# A nanobody against a Nocardia IPT/TIG domain

The target was an IPT/TIG domain-containing protein from Nocardia, possibly just one domain of it.

Target sequence: MESAGPQSESGHLPVQRKNLHRTRRHRPTITSISPTSGPTTGGNSVTISGAGFTGPLTVRFGSTATTFTIDSATQITAVAPGGSGAMQVTVTGSGGTSNGLTYTYV

Starting nanobody: QVQLQESGGGLVQAGGSLRLSCAGSGRTSSISLMAWFRQAPGKEREFVSSINFRDGSTVYRDSVKGRFTIARDNAANAVYLQMNSLKPEDTAVYYCAALDRVTKELYWGQGTQVTVSS

The site was a threonine-rich stretch of strands and loops, including target S45, T67, T69 and T77, with hydrophobic V79, acidic D71 and several glycines. The nanobody met it with all three CDRs and with framework residues F37, E44, R45, F47 and W108. Numbering runs sequentially along each chain, not by an antibody scheme.

No affinities or structures were measured; every pose and outcome here is a prediction. Each design was made from, and compared with, the best so far, called the parent. Mutations always belong to the nanobody.

## CDR1 and CDR2 near target T67 and T69

The first design was S32G/L33I/S50T/R54P. L33 had rested on target T69 and S50 had hydrogen-bonded to target T67, while S32 and R54 grazed target T69 and I70, respectively. The calculation disfavored it and found no reliable pose. Branching near the backbone at 33 and 50 may have crowded the target's threonines.

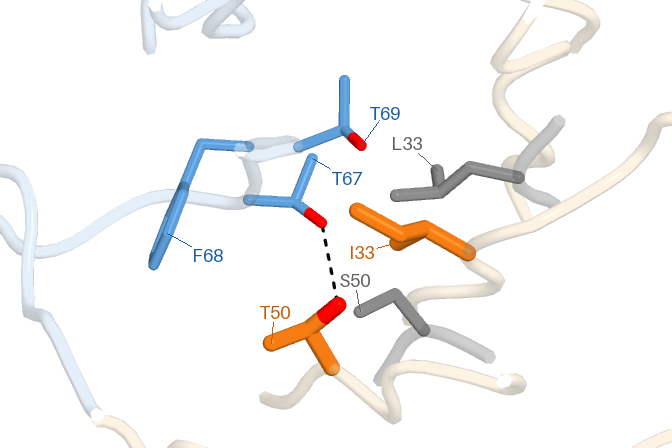
L33I and S50T near target T67, F68 and T69, with old side chains gray, new ones orange and target residues blue. Only one of the repeated predictions is pictured each time, with dashes for its possible hydrogen bonds; the description keeps to bonds found in a majority of the models.

S32G/S50V/N52Y replaced the serine bonded to target T67 and two residues that brushed target T69. It was expected to be a weaker binder. Its placement was uncertain, but valine has no hydroxyl, so a lost hydrogen bond was a plausible cost.

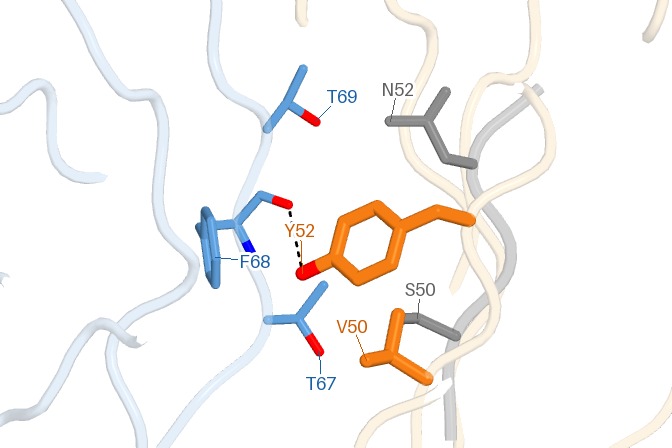
N52Y and S50V beside target T67, F68 and T69.

## The CDRs across the target's strands

In R54F/L99H/K104D/L106M, R54 had skimmed target I70, L99 had lain against target T69 and T77, and L106 against target G43 and V79. K104 had formed a salt bridge with target D71, a hydrogen bond to target T77 and a backbone bond to target S45. The design was disfavored, with no dependable pose. Aspartate at 104 may have repelled target D71.

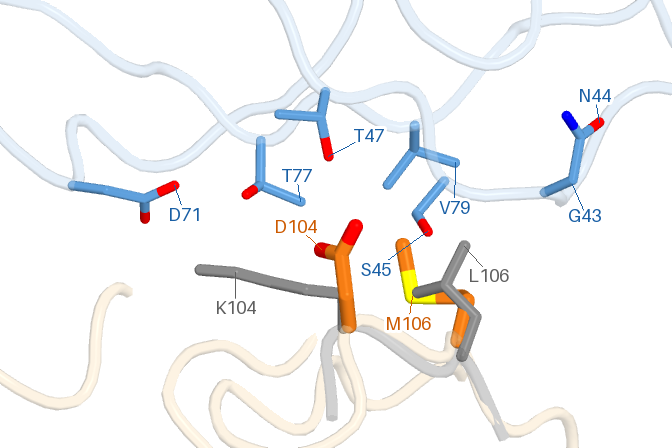
K104D and L106M, laid onto the parent's pose, with target S45, D71 and V79.

S50Q/N52G/L99I/L106G altered the bond to target T67, a light touch on target T69, and the leucines covering target T77 and V79. Weaker binding was predicted. The model could not place it confidently; glycine at 106 probably left target V79 less well covered.

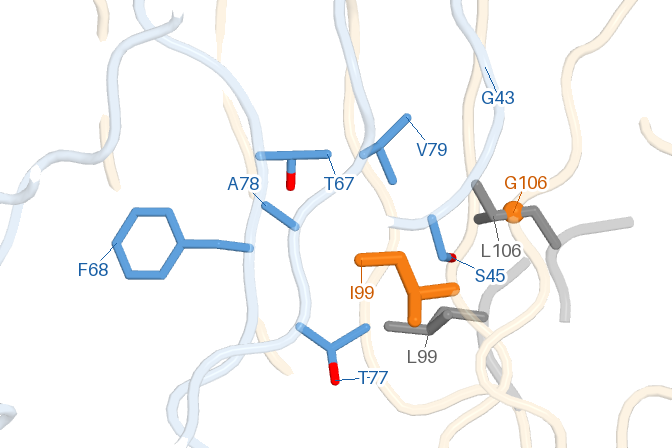
L99I and L106G near target G43, T77 and V79.

Next came A35V/S50D/N52S/K104R. A35 and S50 had contacted target T67, N52 had grazed target T69, and K104 had paired with target D71. The calculation favored the parent, and no clear pose emerged. Arginine kept the positive charge, so its shape or the accompanying mutations may have been responsible.

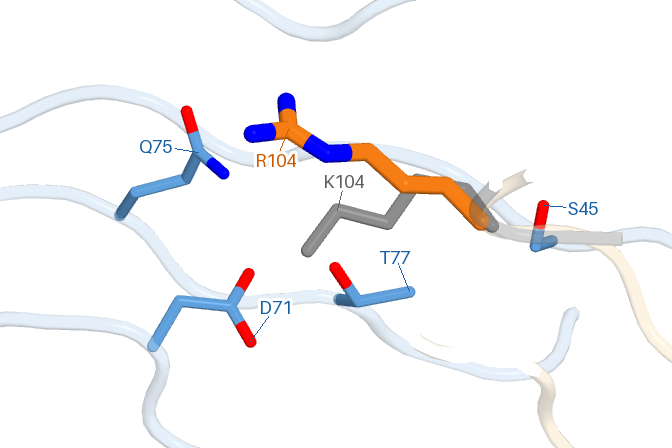
K104R, laid onto the parent's pose, with target S45, D71 and T77.

S32D/R54N/S57Y changed the rim, where S32 and R54 had only just reached target T69 and I70, and S57 had no steady partner. This design was expected to bind more weakly and lacked a reliable pose. Such faint original contacts did not explain the result.

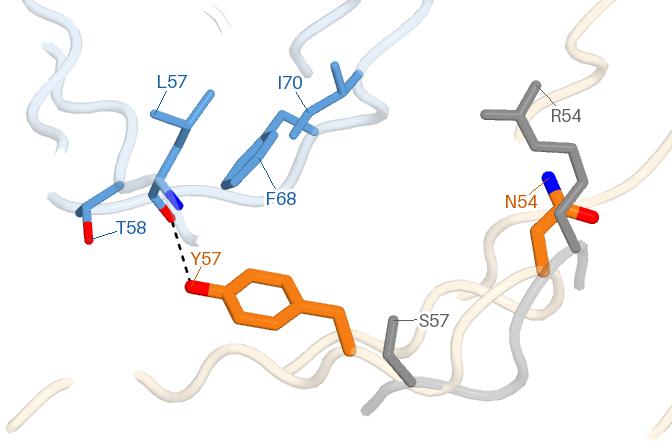
S57Y and R54N near target L57, T58, F68 and I70.

L33V/S50N/K104H/L106Y replaced residues that had engaged target T69, T67, D71 and V79, in that order. It was disfavored by the calculation, and its orientation was unresolved. Histidine, mostly uncharged at neutral pH, was probably a poor substitute in the salt bridge.

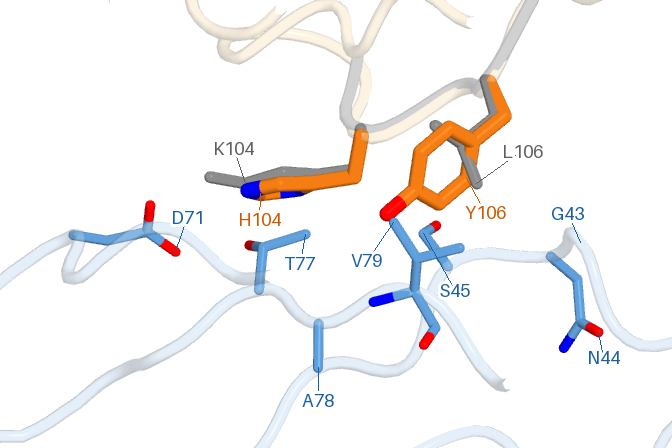
L106Y and K104H, laid onto the parent's pose, with target G43, D71 and V79.

A35L/L99T/K104L/L106H changed the alanine against target T67 and the CDR3 residues on target T77, D71 and V79. The prediction was a weaker binder with no settled pose. Leucine at 104 could not form a salt bridge, and at 35 it may have been too bulky.

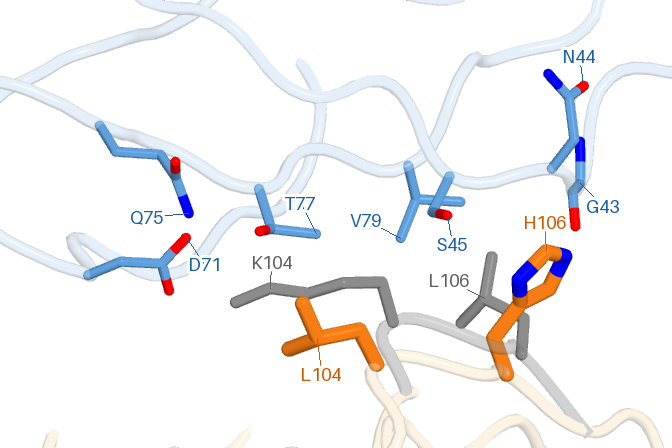
L106H and K104L, laid onto the parent's pose, with target S45, D71 and V79.

S32A/S50A/R54K/L99G combined two rim mutations with changes to the serine bonded to target T67 and the leucine on target T69 and T77. The calculation disfavored it and left its position uncertain. Removing both a hydroxyl and a packing side chain likely mattered more than the rim changes.

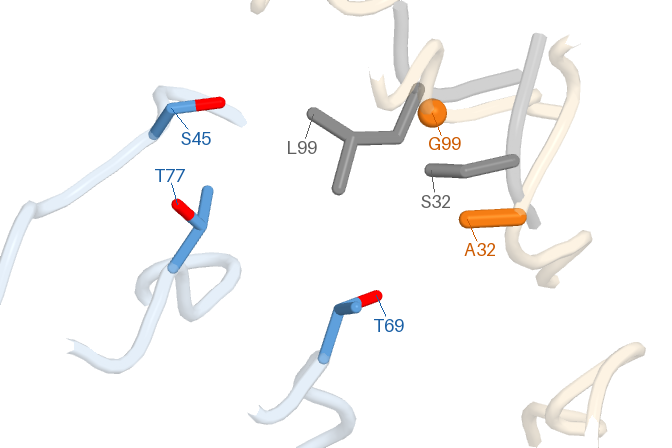
L99G and S32A near target S45, T69 and T77.

## CDR3 near target S45, T77 and V79, and the surrounding loops

In D55S/E105Q/L106V, only L106 had made steady contact, against target G43 and V79. This design was expected to be a far stronger binder and became the parent. V106 stayed on target V79 and packed against target S45 in place of G43. The shorter side chain may have fitted the strands better. S55 and Q105 made no steady contact, but removing two negative charges could also have helped.

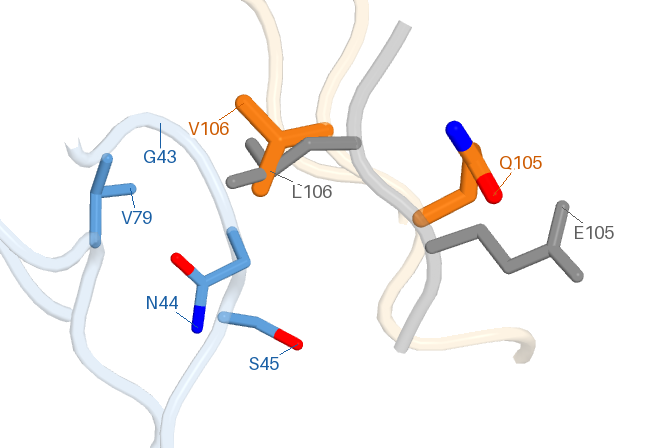
L106V and E105Q beside target G43, N44, S45 and V79.

R54Y/R101P/V106I replaced two arginines that had no steady contact in this parent, and the valine on target S45 and V79. It was strongly disfavored. Y54 lay against target M1, P101 grazed target D71, and I106 added target N44 to valine's partners. These extra contacts did not explain the loss, though proline may have strained CDR3.

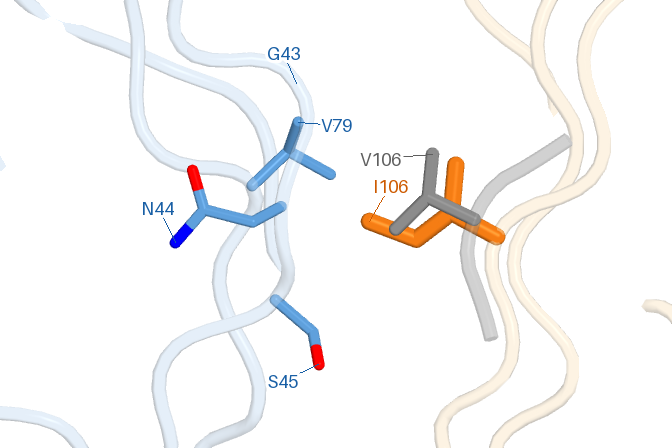
V106I with target G43, N44, S45 and V79.

In S50R/R54N/S55N/L99I, S50 had bonded to target T67 and L99 had covered target T77, while the other two lacked steady partners. Much weaker binding was predicted. The pose shifted: I99 met P39 and V106 of the target, and R50 brushed the target's T40 and V106. Nanobody L33 lost target T67 and T69, and nanobody F37 lost target V79. Arginine was perhaps too large for the serine's place.

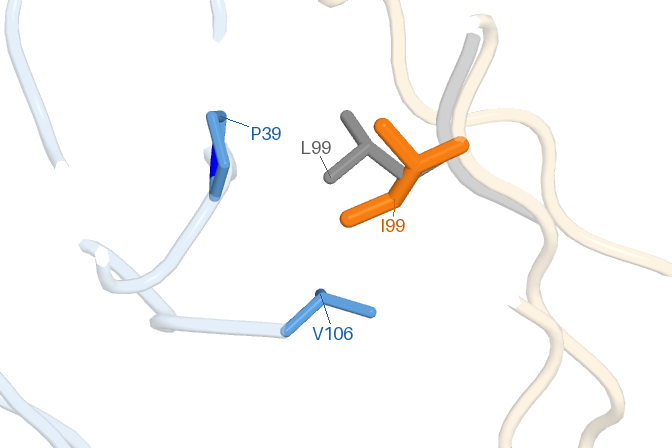
L99I near target P39 and V106, with the parent laid onto the new pose.

L99F/R101W/K104S changed the leucine on target T77, an unengaged arginine, and the lysine linked to target S45, D71 and T77. The calculation strongly disfavored it and gave no trustworthy pose. Losing the salt bridge while adding two large rings probably disturbed the fit of CDR3.

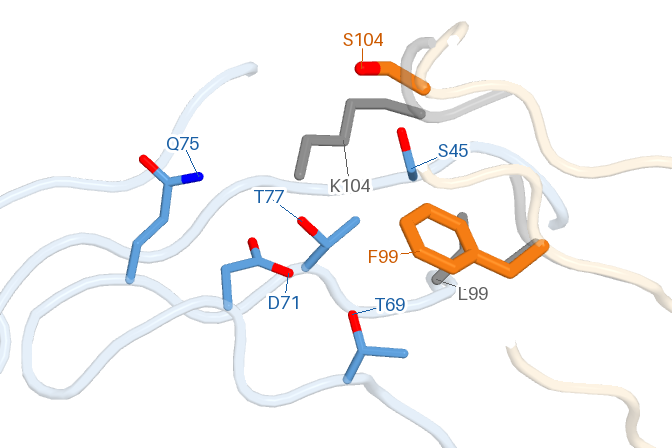
K104S and L99F, laid onto the parent's pose, with target T69, D71 and T77.

M34T/S55D/Q105R involved no residue in steady contact with the target. It was expected to be a weaker binder. The new residues also found no partners, but the backbone hydrogen bond between nanobody R45 and target G82 was lost. The effect was presumably indirect, through charge or the nanobody's internal packing.

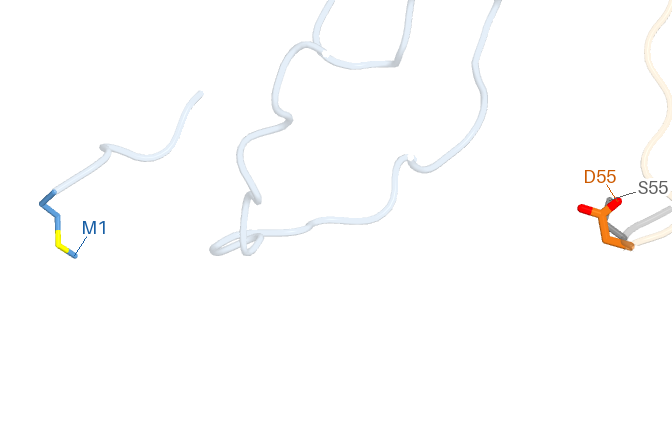
S55D, shown with target M1.

## CDR1 and CDR3 around target T69

In L33A/R54S/L99R/V106L, L33 had spanned target T67, F68 and T69, L99 had rested on target T77, and V106 on target S45 and V79; R54 was free. The parent was favored by a wide margin. No firm pose was found, perhaps because packing was cut back at 33 while a charge entered at 99.

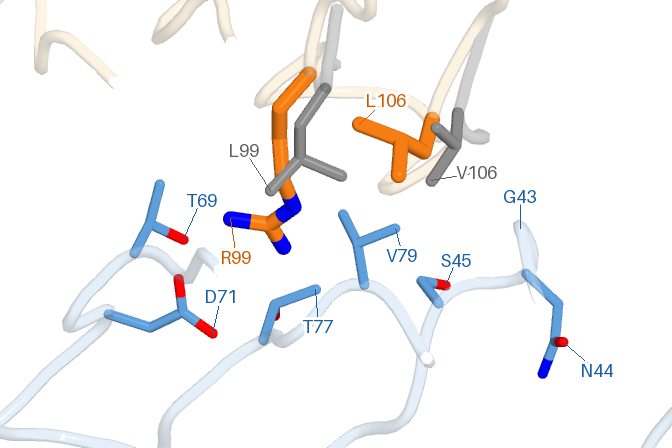
L99R and V106L, laid onto the parent's pose, with target S45, T77 and V79.

S32Y/R54M/L99E replaced a serine grazing target T69, a free arginine and the leucine on target T77. It was expected to be a far weaker binder and could not be placed reliably. Glutamate may have been costly to bury, especially near acidic target D71.

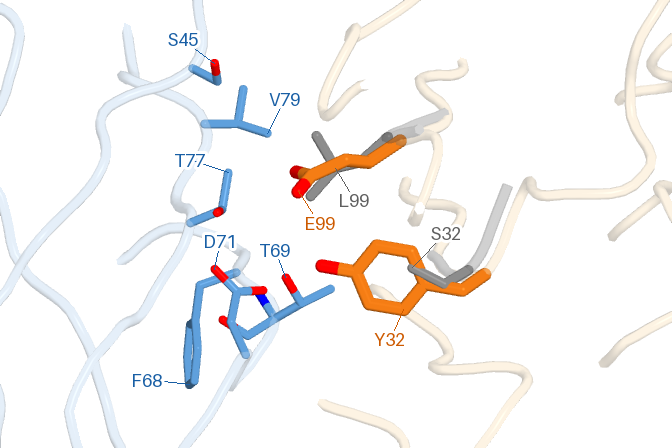
L99E and S32Y, laid onto the parent's pose, with target T69, D71 and T77.

L33D/A35Q/S50T/R101S changed three residues that had touched target T67, A35 only lightly, along with the unengaged R101. The calculation heavily disfavored it, leaving no convincing pose. A charge at 33 and a longer side chain at 35 probably spoiled the close packing there.

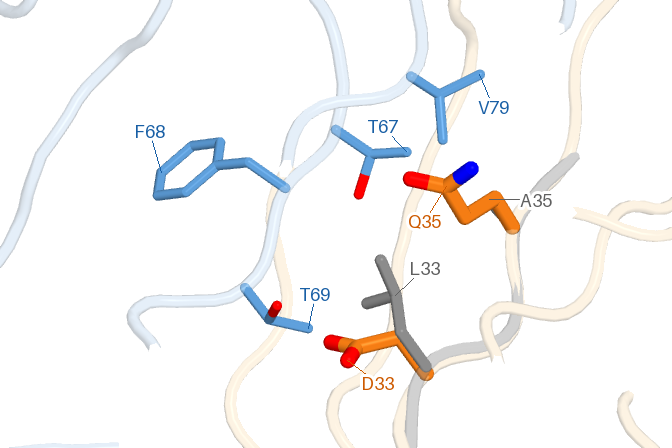
L33D and A35Q, laid onto the parent's pose, with target T67, F68 and T69.

In S32A/R54K/S57D/R101N, S32 had brushed target T69 and the others had no steady contact. The design was favored by the calculation and was kept. N101 hydrogen-bonded to target T69, D71 and T77, A32 retained the light touch, and K54 and D57 stayed free. Nanobody L33 stopped packing against target T67, and nanobody K104 against target T77, though its hydrogen bond remained. Asparagine's amide, both donor and acceptor, was the likeliest source of the gain, but it was never tested alone.

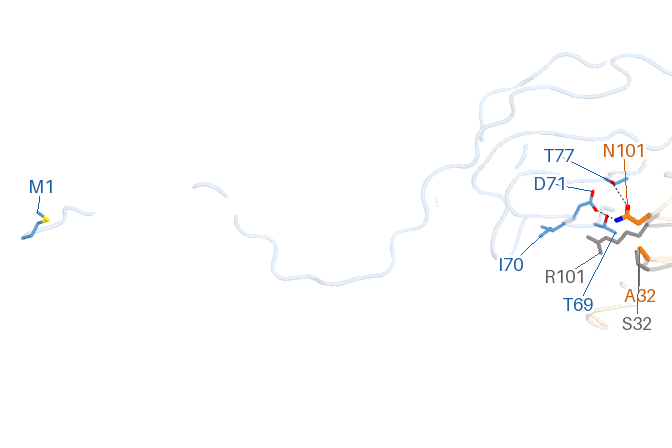
R101N and S32A with target T69, D71 and T77.

## The whole interface

The best design overall carried S32A/R54K/D55S/S57D/R101N/E105Q/L106V. It had a confidently predicted interface and was expected to be a far stronger binder than the starting nanobody.

Final sequence: QVQLQESGGGLVQAGGSLRLSCAGSGRTSSIALMAWFRQAPGKEREFVSSINFKSGDTVYRDSVKGRFTIARDNAANAVYLQMNSLKPEDTAVYYCAALDNVTKQVYWGQGTQVTVSS

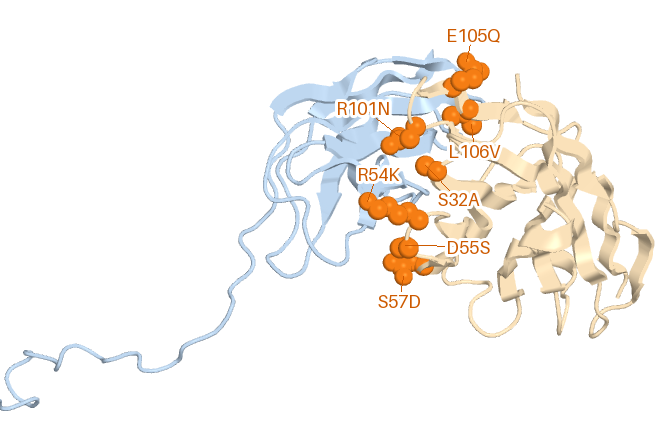
The final complex, with the target pale blue, the nanobody pale orange and side chains that differ from the start as orange spheres.

The predictions favored modest aliphatic side chains over the target's strands: L33 on target F68 and T69, L99 on target T77, and V106 on target S45 and V79. Among these they favored well-placed polar groups: a small hydroxyl at S50 for target T67, an amide at N101 for target T69, D71 and T77, and a positive K104 for target D71.

The framework contacts were never mutated, so alternatives remain untested. Aromatic F37 and F47 together covered target T66, T67 and V79, while E44, R45 and W108 engaged the target's glycines G82, G83 and G43.

Every design that replaced L33, A35, S50, L99 or K104 was disfavored, even with conservative substitutions, although mutations always came in groups and individual effects are inferred. The predictions thus favored keeping those residues and avoiding bulk at 35, 50 and 106, charge at 33 and 99, and glycine in place of the CDR3 packing side chains.